The target was the regulatory protein zeste from the western corn rootworm, Diabrotica virgifera virgifera, possibly just one domain of it. The site was mostly helical, taking in the N-terminal stretch, a later helix and the loop beyond it. The binder was an antibody Fv.

Target sequence: MSKSVLNGTKIIILKEIRDKKAILFGSFSDKLTKKDKIECWKTVHQKSTSLGLVPPNKDWTYSRDVFWQNLKKTTMKKVDNRRKTGSGGGTDSKFTEMDN

Starting design: VH: QVQLQESGPGLVKPSETLSLTCTVSGGSISSSYYQWGWIRQPPGKGLEWIGSIYSNGYAYYNPSLKSRVTISVDTSKNQFSLKMNSMTAADTAVYYCARSDPDKSRGYYFFGSYKGRYWGQGTLVTVSS VL: QSALTQPPSVSGAPGQRVAISCTGSSAYIGAVNYVHWYQQLPRTAPKLLIYGNNKRPSGVPDRFSGSQSGTSASLVITGLQPEDEADYFCQSTDLRRLLKVFGTGTKVTVL

Predicted starting complex, target first:
């Protein structure tokens, strides 16, 4: 997968997760159950596999516990580095995962 | 050699349900990385994607048709099927089944890399009272 | 619907070059999208001609080529032959909606 396509698909799934954040990360209530959260993560997982970001042989917990955590961590690093440096000569951890 | 063949009624009355089956030979439908799809073409018109399914049951539908379409897989018969409810004259078309293959160099399951490698010959479905 | 627009027809004499455009919004043709092309001979199923913007399947002559730039894709046929008279469709995917869309189609006439 080309670097441009990989970055574009990551943006797509980040927007999907943002649009669903009330369900994915919301507090349990009469209107928000464990089953609701699981089904929402399964939807995110299905889309992540279709974007080539998650292997289809993984179950939905991989998307929640591995893929999302890595994506979140990588995205936060890139936001922080853009604020600190004006050049591409910064620390090696800045854009390594997006440069693949 | 992989071959696909559509089967089902050629004539459907308005408001009734269309049921089509695609039989796959020369290859297995249970492979996890192909998409099995339905595409239609009204006479003299262009192509419209109806939906696609992986053998694991993940299905994707054209949003304009999603409310009345179901695609399913029967691995024991090496078949996949289309059901489309509430047929109207506007649904008169040639219906094709197809196997879409990924481009492994673009990401093994990347949805955008899937291209229709094998097509059935098509079956005309006419919706008429 | 008309998410991917093609000219209704193009024509050329045998041996000549013809080009077919396929234009759409950035949702369908852009950095995350791959364009595929299909040839449909009269009364037959579509046949894959070009995939991934510019790749040819085995058995497709090298006089067929594809490209993509911006929100436009192009299929070029050089050395036009009588058997190339057919309808040609581009196809892409809106990855946000996971929606496959075919272009409006182009009839190629060989003069």
């Amino acid at each position: 997968m080309s670097k441009s396509v990989l970055n574009g698909t990551k943006i797509i799934i980040l927007k999907e997760i943002r649009d669903k954040k009330a369900i994915l990360f919301g507090s349990f209530s009469d209107k928000l159950t464990k089953k609701d959260k699981i089904e929402c993560w399964k939807t995110v997982h299905q889309k992540s596999t279709s974007l080539g970001l998650v292997p289809p042989n993984k179950d939905w917990t991989y998307s929640r516990d591995v893929f999302w955590q890595n994506l979140k961590k990588t995205t936060m690093k890139k936001v922080d580095n853009r604020r600190k440096t004006g050049s591409g000569g910064g620390t090696d951890s800045k854009f390594t995962e997006m440069d693949n | 050699q992989v071959q696909l063949q559509e089967s089902g009624p050629g004539l459907v009355k308005p408001s009734e349900t269309l049921s089509l089956t695609c039989t796959v030979s020369g290859g297995s439908i249970s492979s996890s990385y192909y998409q099995w799809g339905w595409i239609r073409q009204p006479p003299g018109k262009g192509l419209e994607w109806i939906g696609s399914i992986y053998s694991n049951g993940y299905a994707y539908y054209n949003p304009s048709l999603k409310s009345r379409v179901t695609i399913s897989v029967d691995t024991s018969k090496n078949q996949f099927s289309l059901k489309m409810n509430s047929m109207t004259a506007a649904d008169t078309a040639v219906y094709y089944c197809a196997r879409s293959d990924p481009d492994k160099s673009r990401g093994y399951y990347f949805f955008g890399s899937y291209k229709g490698r094998y097509w059935g010959q098509g079956t005309l479905v006419t919706v008429s009272s | 619907q008309s998410a991917l627009t093609q000219p209704p027809s193009v024509s050329g004499a045998p041996g000549q070059r013809v080009a077919i455009s396929c234009t759409g919004s950035s949702a369908y043709i852009g950095a995350v999208n791959y364009v595929h092309w299909y040839q449909q001979l009269p009364r037959t199923a579509p046949k894959l001609l070009i995939y991934g913007n510019n790749k040819r399947p085995s058995g497709v002559p090298d006089r067929f080529s594809g490209s993509q730039s911006g929100t436009s894709a192009s299929l070029v046929i050089t050395g036009l032959q009588p058997e190339d008279e057919a309808d040609y469709f581009c196809q892409s995917t809106d990855l946000r909606r996971l929606l496959k869309v075919f272009g409006t189609g182009t009839k190629v006439t060989v003069l």

Every structure and change in binding described here was computed, not measured. Numbering runs sequentially along each chain, rather than by an antibody scheme. Binder residues carry a VH or VL label, and unlabelled residues belong to the target. Each mutant was built on and compared with the parent, the best design up to that point.

When VH F110W/VL A31G was introduced, predicted binding was greatly weakened. VH Phe110 in CDR-H3 had rested against Val5, Thr9 and Leu51, while VL Ala31 in CDR-L1 had grazed Ser4 and Val5. The mutant could not be placed reliably on the target. Tryptophan may have been too bulky, or glycine may have loosened its loop, but the swaps could not be separated. The starting design remained the parent.

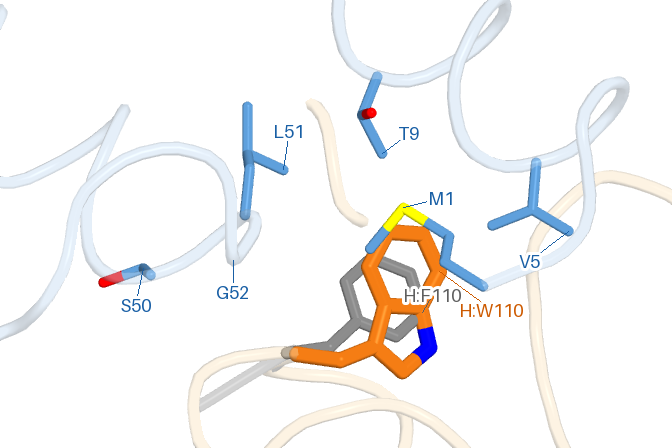
VH F110W near Val5, Thr9 and Leu51, with the old side chain in gray, the new one in orange and target residues in blue. In every panel, a dashed line is a polar contact in that particular model; a bond that most other predictions lack is treated as absent in the text.

VL A31V appeared favorable to binding in the model. Where alanine had only brushed the N-terminal helix, valine packed against Ser4, its extra methyl groups probably closing a small gap. This mutant became the parent.

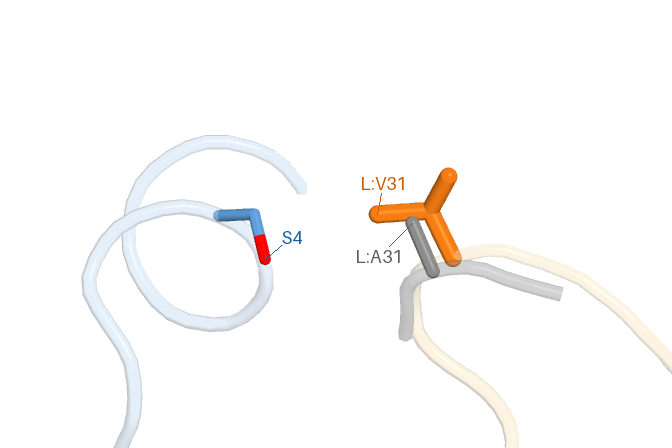
VL A31V beside Ser4.

With VH Y54S/F111Q in place, the target was predicted to be engaged far less well. VH Ser54 in CDR-H2 lost the tyrosine's light touch on Ser50. VH Gln111 kept the backbone-to-backbone hydrogen bond with Ser50 but not the packing against it. VH Phe110 also slipped off Val5 and Thr9, although VH Tyr33 reached Pro56. The aromatic rings may have supported the surrounding loops, and both were retained.

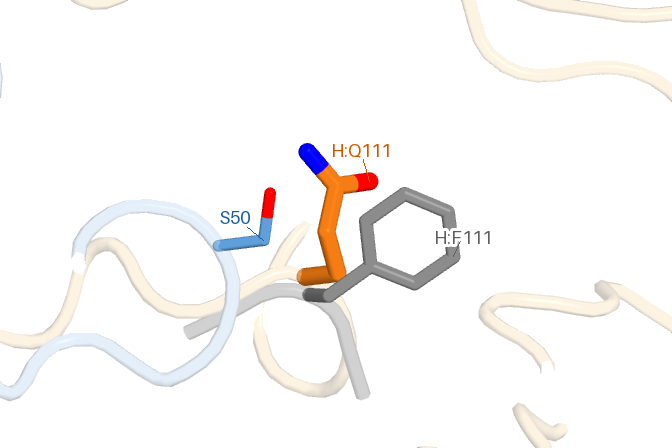
VH F111Q beside Ser50.

Following VH F111W/VL R96I, the binder was expected to bind less tightly. VH Trp111 made the same contacts as phenylalanine. In CDR-L3, VL Ile96 removed a positive charge near Lys15 and kept the backbone hydrogen bond to Lys47, but gave up arginine's packing on Ile12. VL Leu95 also left Ile12, and VH Tyr60 lost its hydrogen bond to Ser50. These losses may have outweighed any relief from repulsion, and neither swap was kept.

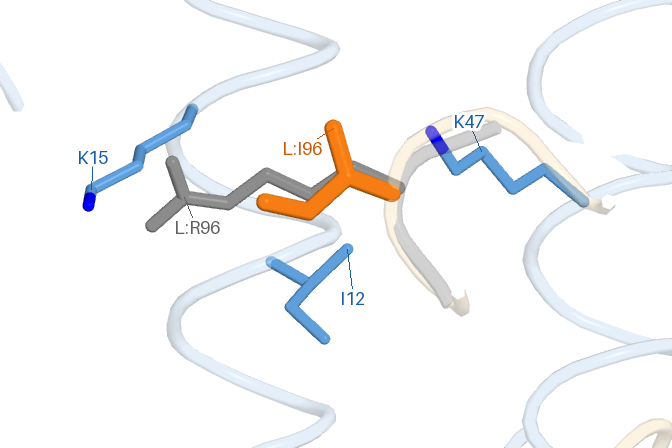
VL R96I with Ile12, Lys15 and Lys47.

VH F110Y/VL V31A likely made a poorer binder than the parent. VH Tyr110 covered Met1, Val5, Thr9 and Leu51, just as the parent's phenylalanine did. VL Ala31 went back to grazing the helix, which made the lost Ser4 packing the natural suspect. The parent stood.

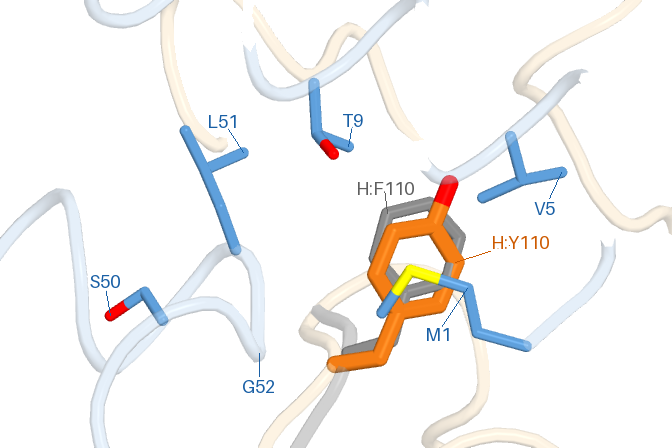
VH F110Y with Met1, Val5, Thr9 and Leu51.

VH F110Y alone came out about level with the parent in predicted binding. The ring kept the same partners, so the site apparently had room for a hydroxyl, though VL Leu95 lost contact with Ile12. The swap was not adopted here, but it pointed to VL V31A as the cause of the previous decline.

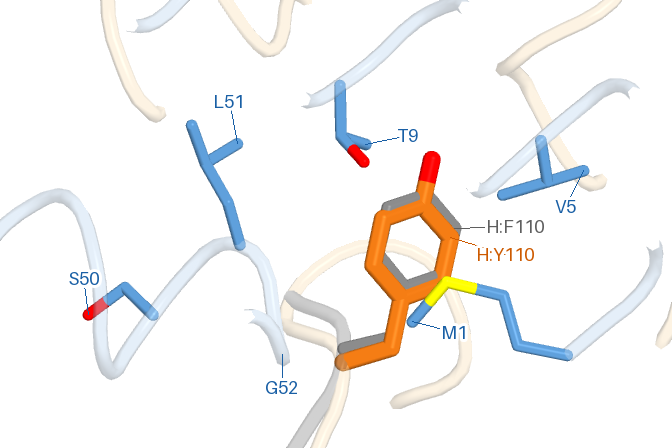
VH F110Y among Met1, Val5, Thr9 and Leu51.

When VH Y109I/VL R97Y was introduced, modelled binding weakened. VH Ile109 still lay against Pro56, and VL Tyr97 skimmed Lys47 as arginine had. The contacts did not explain the drop, and both swaps were discarded.

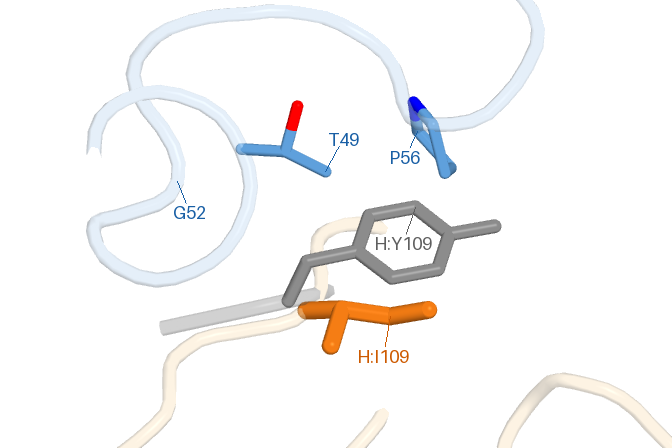
VH Y109I near Thr49, Gly52 and Pro56.

VL R96Y seemed inconsequential for predicted binding. Tyrosine preserved the Ile12 packing and the backbone bond to Lys47, replaced the like-charge encounter with packing on Lys15, and hydrogen-bonded to Asp19. A more attractive set of contacts thus brought no clear benefit, suggesting that the repulsion had cost little. Arginine stayed.

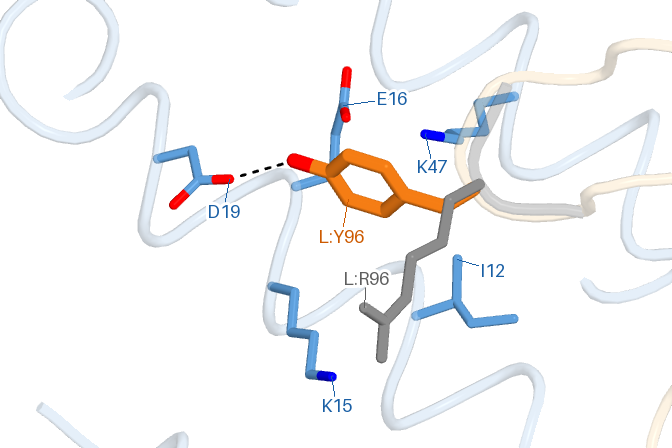
VL R96Y with Ile12, Lys15, Asp19 and Lys47.

With VH A59T/F110Y in place, the model had the target engaged better than by the parent. VH Thr59 in CDR-H2 only brushed Gln46, like alanine before it, and VH Tyr110 held Val5, Thr9 and Leu51 but not Met1. These contacts offered no explanation. Since VH F110Y alone had been neutral, the gain probably came from the threonine or from the combination. Both were carried into the new parent.

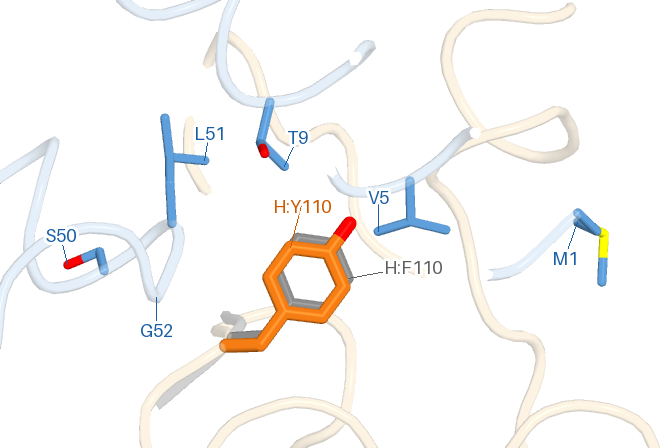
VH F110Y with Val5, Thr9, Leu51 and nearby Met1.

Following VH Y60L, the binder was expected to hold the target far less tightly. VH Tyr60 in CDR-H2 had both packed against and hydrogen-bonded to Gln46 and Ser50. Leucine has neither a flat ring nor a hydrogen-bonding side chain, and no dependable bound arrangement emerged. The swap was dropped.

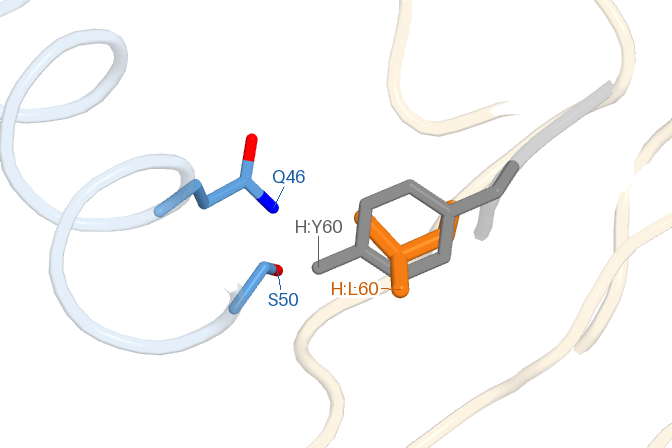
VH Y60L with Gln46 and Ser50.

VH Y60Q likely gave a much poorer binder than the parent. Glutamine still hydrogen-bonded to Ser50, but lost the bond to Gln46 and the packing on both. Together with the leucine mutant, this suggested that the polar patch needed a ring and a hydrogen-bonding tip in one side chain. Tyrosine stayed.

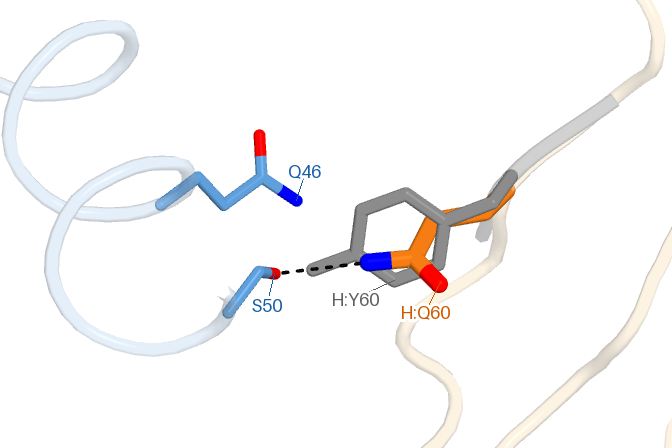
VH Y60Q with Gln46 and Ser50.

VH Y109I/F111Y was predicted to be a looser binder. This time VH Ile109 left Pro56 and only grazed Thr49, Ser50 and Gly52, while VH Tyr111 behaved like phenylalanine. VH Tyr108 gained packing on Gly52, but VH Tyr58 lost Gln46. Aromatic rings often stack well on proline, which might explain why both mutants containing VH Y109I suffered, though it was never tested alone. The parent was unchanged.

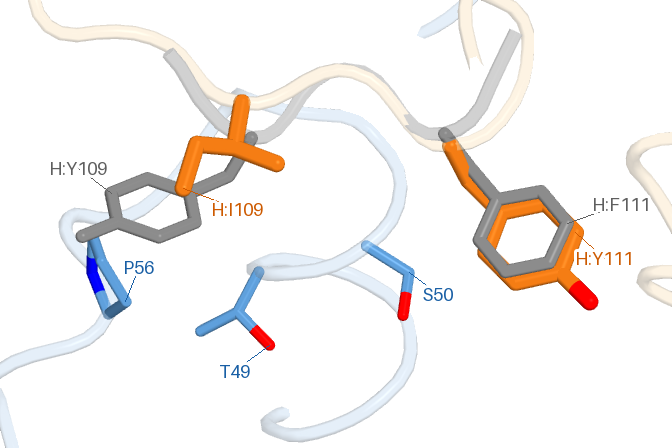
VH Y109I/F111Y with Thr49, Ser50 and Pro56.

When VH Y58V/Y110P was introduced, computed binding fell sharply. VH Val58 in CDR-H2 no longer reached Gln46, and VH Pro110 left Val5, Thr9 and Leu51 for Ser50. VH Tyr109 shifted from Pro56 to Met1, Leu51 and Gly52, while VH Tyr60 lost its packing on Gln46 and VH Phe111 its packing on Ser50. Proline may have reshaped CDR-H3, but the missing ring in CDR-H2 could also have contributed. Neither swap survived.

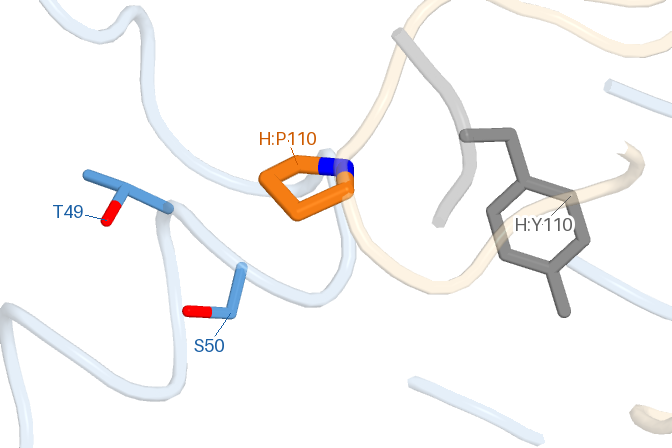
VH Y110P near Thr49 and Ser50, with the old binder laid onto the new pose.

VH Y58F/G116T appeared to favor binding in the model. VH Phe58 packed on Thr49 as well as Gln46, whereas VH Thr116 in CDR-H3, like glycine, made no lasting target contact. VH Tyr33 settled on Thr49 and Pro56, and VH Tyr60 bonded to the Gln46 backbone, though VL Leu95 released Leu51. A snugger fit around Thr49 was a plausible cause, but threonine might also have helped indirectly by stiffening its loop. The pair became the parent.

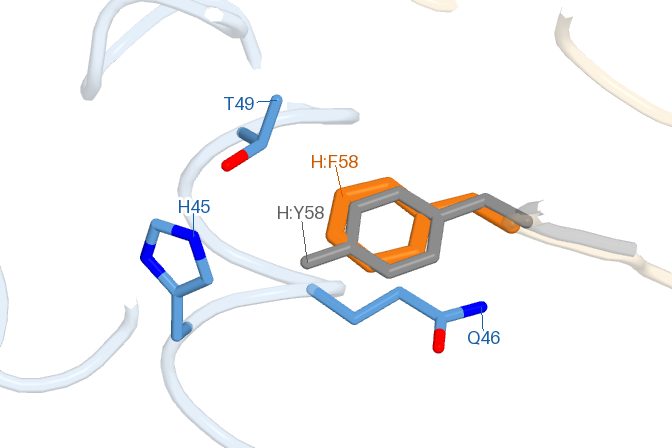
VH Y58F with His45, Gln46 and Thr49.

With VH Y33I in place, predicted engagement was far worse. Isoleucine in CDR-H1 lost the tyrosine's packing on Thr49 and Pro56. The backbone hydrogen bond from VH Thr59 to Gln46 also vanished, as did the VH Tyr60 bond to that residue's backbone. New packing by VL Leu95 on Leu51 and VL Leu98 on Ser50 did not compensate. The ring had probably helped seat the neighboring CDR-H2, and it was kept.

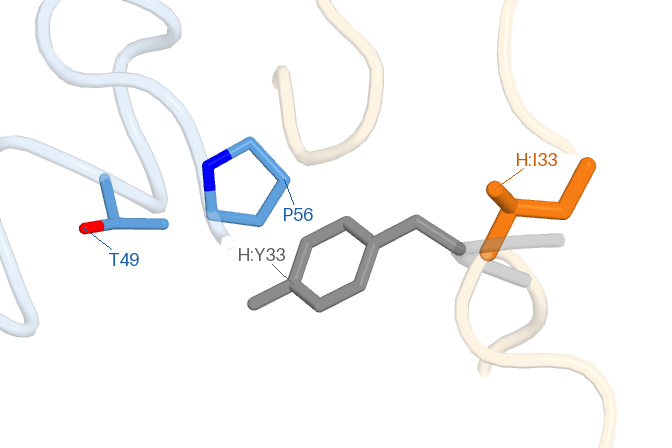
VH Y33I with Thr49 and Pro56.

The best design overall therefore carried VH Y58F/A59T/F110Y/G116T and VL A31V. It was predicted to bind far better than the starting design, with moderate confidence in the modelled interface.

Final design: VH: QVQLQESGPGLVKPSETLSLTCTVSGGSISSSYYQWGWIRQPPGKGLEWIGSIYSNGFTYYNPSLKSRVTISVDTSKNQFSLKMNSMTAADTAVYYCARSDPDKSRGYYYFGSYKTRYWGQGTLVTVSS VL: QSALTQPPSVSGAPGQRVAISCTGSSAYIGVVNYVHWYQQLPRTAPKLLIYGNNKRPSGVPDRFSGSQSGTSASLVITGLQPEDEADYFCQSTDLRRLLKVFGTGTKVTVL

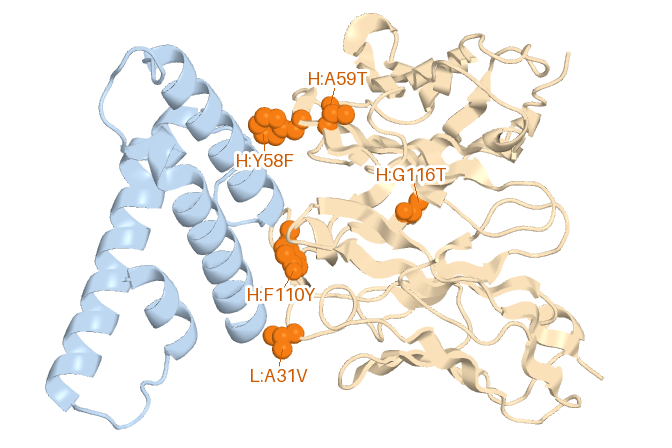
The whole final complex, with the target in pale blue, the binder in pale orange and side chains that differ from the start as orange spheres.

For this target, the predictions favored aromatic VH side chains along the surface from Gln46 to Pro56. The clearest cases were VH Tyr60, packing and hydrogen-bonding at Gln46 and Ser50, and VH Tyr33, covering Thr49 and Pro56. Evidence from paired swaps also supported VH Phe58 at Gln46 and Thr49, VH Thr59 beside Gln46, VH Tyr109 on Pro56 and VH Phe111 on Ser50. The patch formed by Val5, Thr9 and Leu51 accepted phenylalanine or tyrosine at VH 110. On the light chain, valine was preferred over alanine at VL 31, against Ser4, and either arginine or tyrosine at VL 96 could reach Ile12.

The predictions argued against trading the interface rings for aliphatic or flexible polar side chains. They also counselled caution with tryptophan or proline at VH 110, although each was only tried alongside another swap.